The target is the chemotaxis phosphatase CheX-like domain-containing protein from Sulfoacidibacillus ferrooxidans.

Target sequence: MDNQQIFHLINGAIETVNEVIPVPLTRQQARRVASPLQQHDLGVLVSFLGDIKGQLIYMFSNEYAKQFSKEMFEMELEGDMLDSFVGELGNMLSGNWATRISATVRVEIAPPVVLKGSTQLSTTASAFLVPFLGPYGEFQMYVLVDS

Starting minibinder sequence: MRRGIPFSEGGESYRYKRAYEIIRVLAEATEDPEERERRVRRQMELWAKLYKGAGLSEEALEEFKRAIEELLEELR

The predicted pose of the binder on its target:
């Protein structure tokens, strides 16, 4: 995959975050990162397969998740309902991304996996991080592309 | 694989199950019937827009909207 295609995937994902996330976020410089990736608080992982294969991973604090739910539902979600919301947010972020890139790259997305607590994610994929800064710290988006 | 959101993982309802579950909780937590309908319809339109952007068909979008209308009737 050449740099132009990578930029296309990443830019599509950035635009999708701006469209779906209801809290103001300021995108920072995208960069290549090495495995392992560190997960803290909450995240959602969505696998994709088709013309390309890999994962989208969104990582953010519990506070972000609560504020997203408040902005979208006019109430703060907790417990299992917050987890379900985080999963569905992953679906919307990745689904809108897949549609946005579909003119040139066709993929299907798998059901989301909600990540809770501290862990490490090990991968052999090429990993790109796009950090966003906002009112509750860093919101991180990873684009992982398998060779 | 052509769809942004998985079409089914064992049932028709998977495509909108999580949003529906949250909307039901919101509806059941809203005591005033006028406010309940306003909130639920707002959520229906929000999620329908997001689902359309994620590549769901018009048929699937109508199934979602029908489920929400049934929820409103159930709680009336």
């Amino acid at each position: 995959m050449d740099n132009q295609q990578i930029f296309h995937l990443i830019n599509g994902a950035i635009e999708t975050v701006n469209e779906v996330i209801p809290v103001p976020l300021t995108r920072q410089q995208a960069r290549r990162v090495a495995s392992p990736l560190q997960q803290h608080d909450l995240g959602v992982l969505v696998s994709f397969l088709g013309d390309i294969k890999g994962q989208l991973i969104y990582m953010f604090s519990n506070e972000y998740a609560k504020q997203f739910s408040k902005e979208m539902f006019e109430m703060e979600l907790e417990g299992d309902m917050l987890d379900s919301f985080v999963g569905e947010l992953g679906n919307m972020l990745s689904g809108n991304w897949a549609t946005r890139i579909s003119a040139t790259v066709r993929v299907e997305i798998a059901p989301p996996v909600v990540l809770k607590g501290s862990t490490q994610l090990s991968t052999t994929a090429s990993a790109f991080l796009v950090p966003f800064l906002g009112p509750y710290g860093e919101f991180q988006m990873y684009v992982l592309v398998d060779s | 694989m052509r769809r942004g959101i998985p079409f089914s993982e064992g049932g028709e309802s998977y495509r909108y199950k999580r949003a529906y579950e949250i909307i039901r909780v919101l509806a059941e937590a809203t005591e005033d019937p006028e406010e309940r309908e306003r909130r639920v319809r707002r959520q229906m339109e929000l999620w329908a827009k997001l689902y359309k952007g994620a590549g769901l068909s018009e048929e699937a979008l109508e199934e979602f909207k029908r489920a929400i209308e049934e929820l409103l009737e159930e709680l009336r």

All structures and changes in binding described here are computed predictions, not measurements.

The first trial, Arg39Trp/Leu50Ala, leaves predicted binding about the same, so the starting design remains the reference against which substitutions are judged. On the binder's second helix, Arg39 trades a salt bridge with target Glu74 for a tryptophan hydrogen bond to the backbone of target Phe73. Leu50 had rested against target Val20 and Met92, whereas alanine only grazes Met92. The pose also shifts, which may offset these losses.

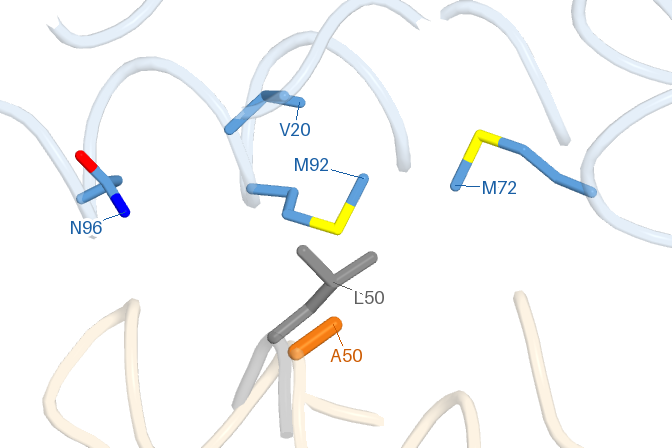
Leu50Ala beside target Val20, Met92 and Asn96, with the old side chain gray, the new one orange and target residues blue. Here and below, any dashes link polar atoms that lie close in one sampled model; a bond that most other predictions lack is treated as absent in the text.

Gln43Leu/Leu50Tyr is predicted to stabilize the complex and becomes the reference. Leu43 stays against target Phe73 but gives up the glutamine's hydrogen bond to the Met72 backbone. Tyr50 keeps the leucine's contacts with target Val20, Met92 and Asn96 and adds a hydrogen bond to the Val20 backbone. Both suit a largely nonpolar surface, although their contributions cannot be separated.

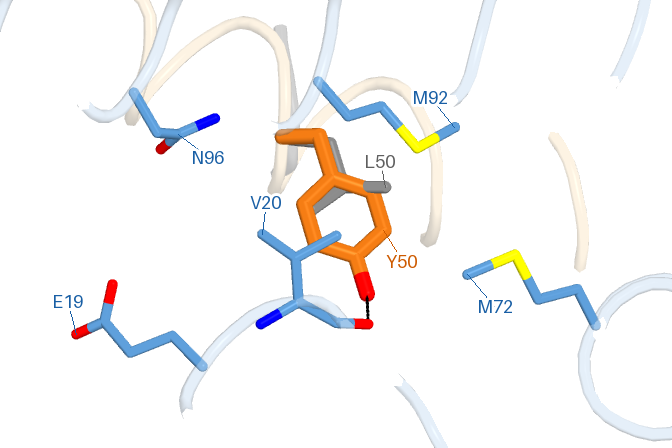
Leu50Tyr with target Val20, Met72, Met92 and Asn96.

With Arg3Gln/Phe7Tyr, the prediction is essentially unchanged and the reference stands. Both positions lie in the binder's N-terminal loop. Arg3 only brushes target Val107 and Glu108, and Gln3, Phe7 and Tyr7 have no lasting target contact, so little appears to be at stake.

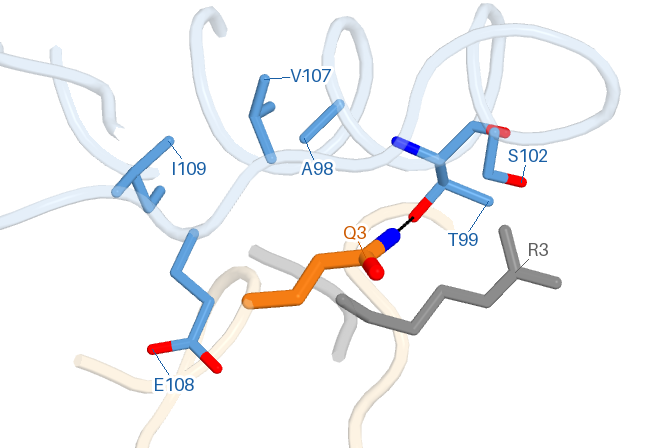
Arg3Gln near target Val107, Glu108 and Ile109.

Phe7Met/Arg42Ile underperforms in silico and is discarded. The variant cannot be placed on the target with confidence, so its contacts are unknown. In the reference, binder Arg42 forms a salt bridge with target Glu74 and hydrogen bonds to the Glu71 and Met72 backbone, none of which an isoleucine side chain can supply. That loss is the likelier cause, though it is not tested alone.

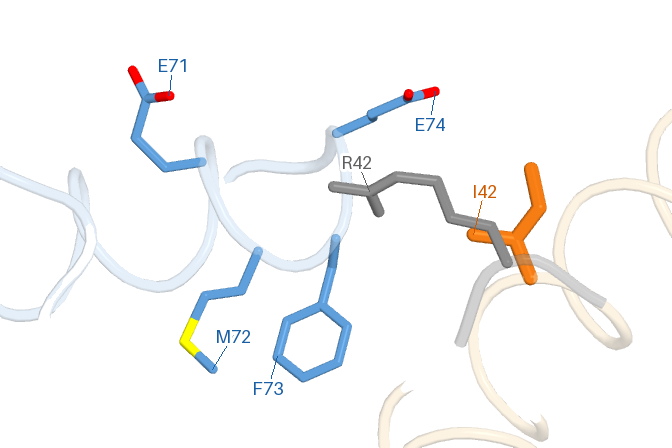
Arg42Ile with target Glu71, Met72, Phe73 and Glu74.

Leu26Ile, on the binder's first helix, comes out ahead in the prediction and is carried forward. Isoleucine keeps the leucine's contacts with target Phe73 and Met75 but loses Met81. Meanwhile, binder Ala29 reaches Met75, and binder Arg39 recovers a salt bridge with Glu74 that had lapsed in the second trial. The β-branched side chain may let the helices settle more favorably around this loop of the target.

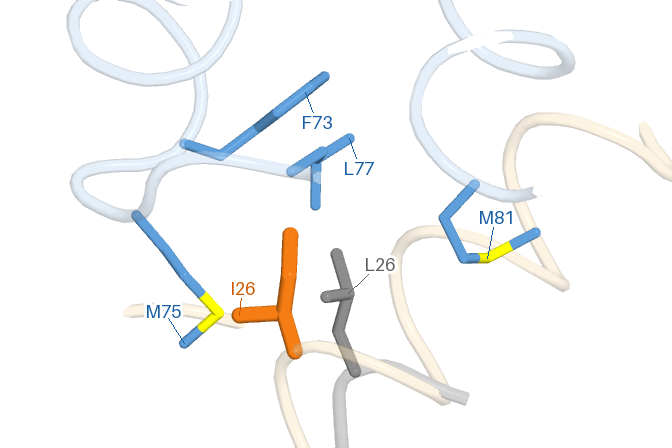
Leu26Ile among target Phe73, Met75, Leu77 and Met81.

Pro6Ala/Ile26Phe is predicted to diminish binding, so the reference is kept. Neither residue at binder position 6 holds on to the target. Phe26 meets target Phe73 and Met75 as isoleucine does, but the contact between binder Ala29 and Met75 disappears. The ring may be too bulky here, or removing proline may loosen the binder's loop.

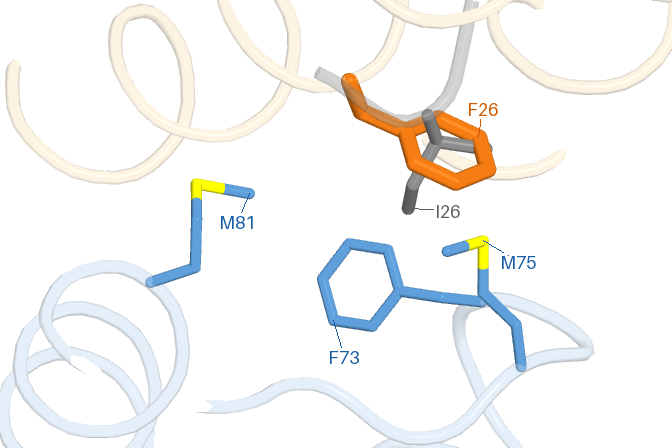
Ile26Phe against target Phe73, Met75 and Met81.

Leu46Lys outperforms the reference in silico and replaces it. On the second helix, Leu46 hardly reaches target Met72, whereas lysine forms a salt bridge with Glu74 and a hydrogen bond to the Glu71 backbone. A long, positive side chain seems better matched to this acidic edge. Binder Arg38 loses its own bridge to Glu74, but binder Glu35 no longer sits close to that like charge, and binder Ala19 and Ile23 come to rest on target Phe73.

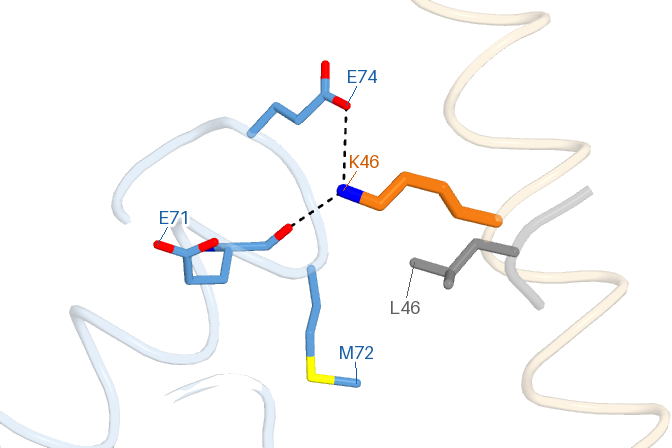
Leu46Lys with target Glu71, Met72 and Glu74.

Arg3Glu/Ala54Val is predicted to destabilize the complex severely and is dropped. Binder Arg3 lies near the like charge of target Arg106, yet glutamate forms no steady contact in its place. On the second helix, Ala54 sits against target Met92 and Gly95, and valine additionally touches Asn96. Glycine lets a neighboring helix approach closely, so the extra bulk may crowd the site, although the charge reversal could also contribute.

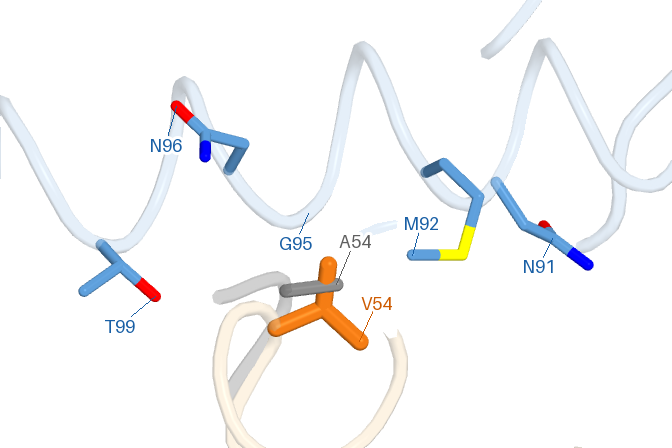
Ala54Val facing target Met92, Gly95 and Asn96.

Gly53Val comes out behind in the prediction and is not retained. Binder Gly53 only skims target Gly95, Asn96 and Thr99. Valine leans on target Glu19 and makes a backbone hydrogen bond to Asn96, but the neighboring binder Ala54 loses Gly95. In this background, the new contacts apparently do not make up for that disturbance.

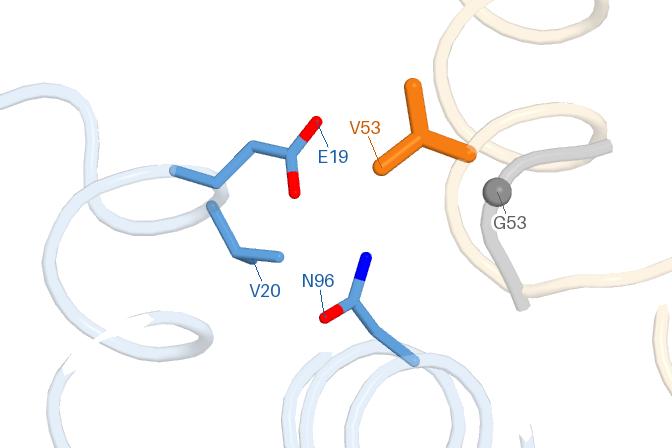
Gly53Val beside target Glu19, Val20 and Asn96.

For Leu43Thr/Gly53Ser, the prediction is diminished binding, and the reference holds. Binder Leu43 spans target Phe73 and Glu74, while the shorter, more polar threonine reaches only Phe73. Ser53 hydrogen bonds to target Asn96 through both backbone and side chain, which glycine did not. Reduced packing at position 43 may outweigh that gain, but neither substitution is isolated.

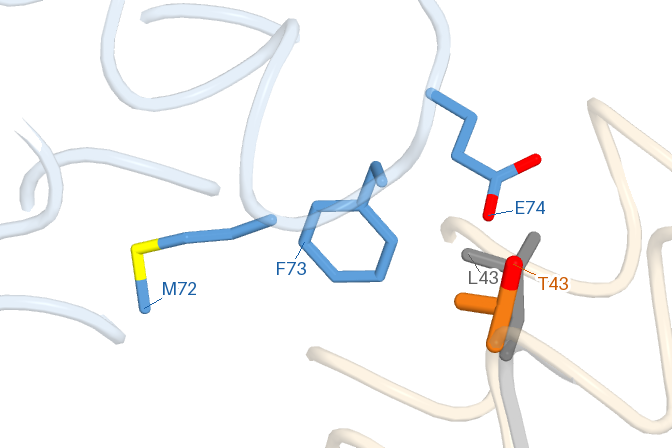
Leu43Thr with target Met72, Phe73 and Glu74.

Arg18Lys makes no appreciable difference to predicted binding and is not adopted. At this position on the first helix, both side chains are long and positive and lie against target Glu88, which fits their similar performance.

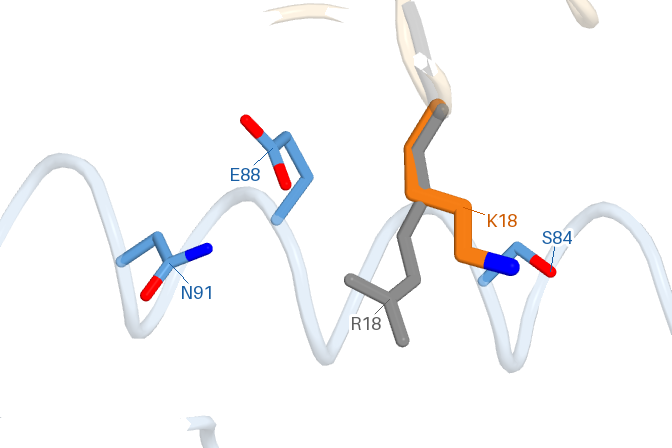
Arg18Lys near target Ser84, Glu88 and Asn91.

Ala54His falls far behind in the prediction and is rejected. The alanine's close fit against target Met92 and Gly95 gives way to glancing contacts with Glu19, Gly95, Asn96 and Thr99. The pose shifts, and binder Phe7 meets target Ile109. This single substitution suggests that position 54 has little room, in agreement with the valine-containing variant.

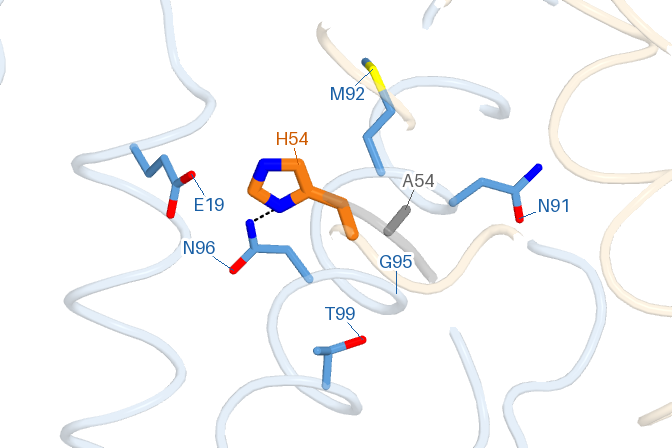
Ala54His with target Met92, Gly95, Asn96 and Thr99.

Phe7Gln performs on a par with the reference in silico and is set aside. In the binder's loop, phenylalanine only grazes target Glu88 and Asn91, and glutamine finds no stable partner. The ring seems to contribute little in this pose.

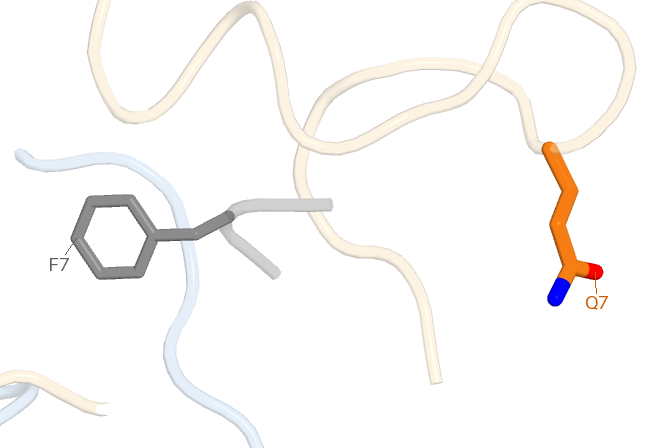
Phe7Gln, with the old binder laid onto the new pose and no target residue close enough to draw.

Arg2Asn has no clear effect on predicted binding, leaving the reference in place. Binder Arg2 has only a faint contact with target Glu108, and asparagine has no steady one. Despite the opposite charges, the arginine probably provides little anchorage.

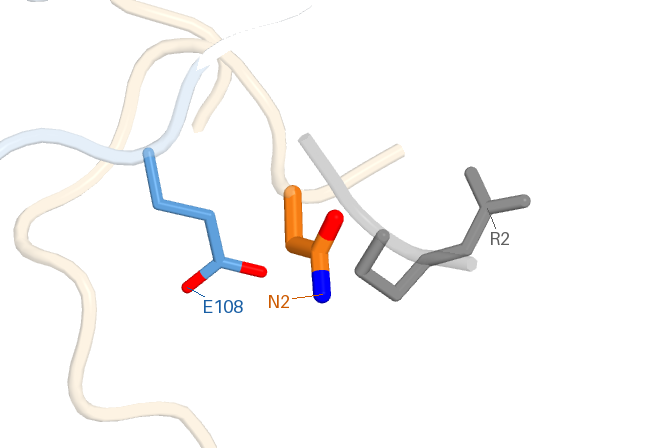
Arg2Asn near target Glu108.

Ala19Thr/Gly53Val is predicted to boost binding and becomes the reference. Thr19 lies on target Phe73, as alanine did. Val53 again gains target Glu19 and Asn96, and binder Ala54 again loses Gly95. Elsewhere, binder Phe7 forms a backbone-to-backbone hydrogen bond with target Ile109, and binder Tyr14 meets target Pro111. Since Gly53Val alone underperformed, Thr19 makes the difference in this pairing, perhaps by fitting Phe73 more closely and adjusting how the binder sits. Whether valine helps alongside it is untested.

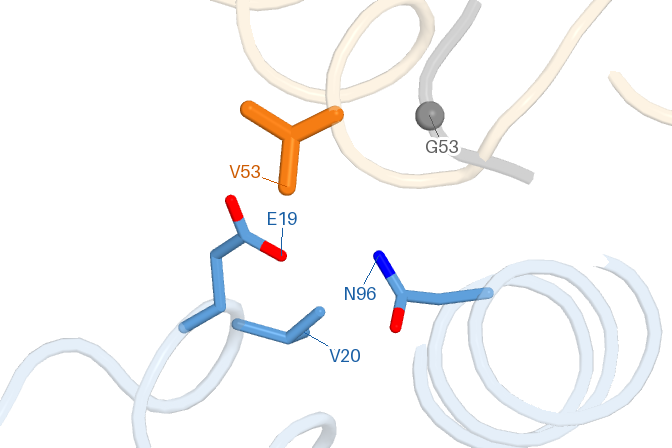
Gly53Val with target Glu19, Val20 and Asn96.

Gly4Lys/Arg18Lys is predicted to destabilize the complex and is not kept. Binder Gly4 lightly touches target Ala98, Thr99, Ser102 and Val107, whereas lysine there makes no lasting contact. Lys18 keeps target Glu88 and exchanges Gly87 for Ser84. The loop loses its hydrogen bond from Phe7 to target Ile109. As Arg18Lys was neutral earlier, the loss of a flexible glycine is the more plausible cause, though the background has changed.

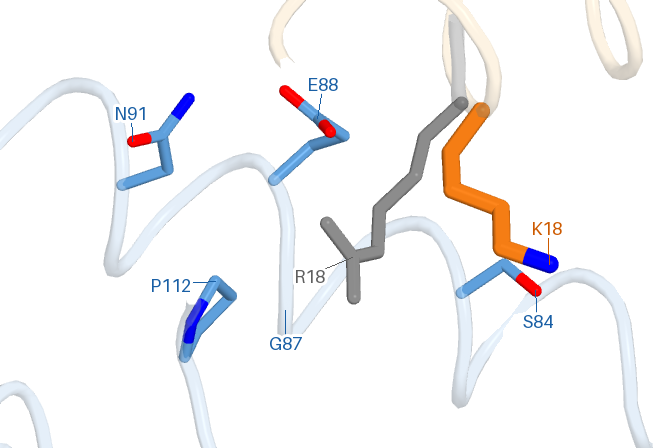
Arg18Lys with target Ser84, Gly87 and Glu88.

Lys17Arg underperforms in silico, and the reference is retained. Neither side chain at this first-helix position engages the target steadily, so direct contacts do not explain the result. Binder Phe7 again loses its bond to target Ile109, and binder Arg3 leaves target Arg106, suggesting an indirect effect on the loop.

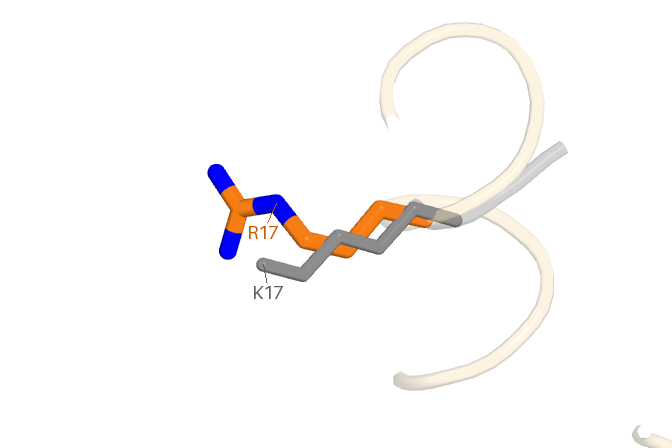
Lys17Arg, with no target residue close enough to draw.

The best design overall carries Ala19Thr/Leu26Ile/Gln43Leu/Leu46Lys/Leu50Tyr/Gly53Val. It comes out far ahead of the starting design in the prediction, with a confidently modelled interface.

Final sequence: MRRGIPFSEGGESYRYKRTYEIIRVIAEATEDPEERERRVRRLMEKWAKYYKVAGLSEEALEEFKRAIEELLEELR

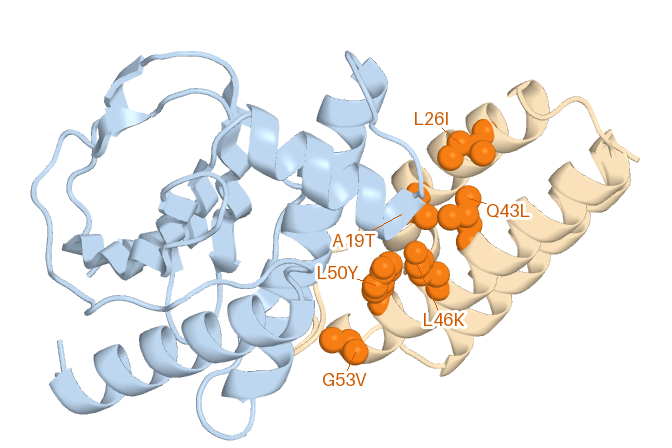
The final complex, with the target pale blue, the binder pale orange and the side chains that differ from the start as orange spheres.

The predictions favor a binder that covers the target's hydrophobic patch at Phe73, Met75, Leu77, Met81 and Phe85 with mostly aliphatic side chains: Thr19, Ile22, Ile23, Val25, Ile26 and Leu43. Beside them, the binder's aromatic Trp47 and Tyr50 cover target Met72 and Met92, while Tyr51 hydrogen bonds to target Glu88, against which either arginine or lysine can lie at binder position 18. The acidic edge at target Glu74 favors long, positive side chains at binder positions 42 and 46.

The predictions also favor keeping alanine at binder position 54, opposite target Met92 and Gly95, and support valine at 53 only together with Thr19. Binder Gly4 and Lys17 are best preserved, possibly because they help the Phe7 backbone pair with target Ile109. Bulk at position 54 is the clearest thing to avoid, while isoleucine at 42, threonine at 43 and phenylalanine at 26 are suspect, each having appeared only in a double substitution that underperformed in silico.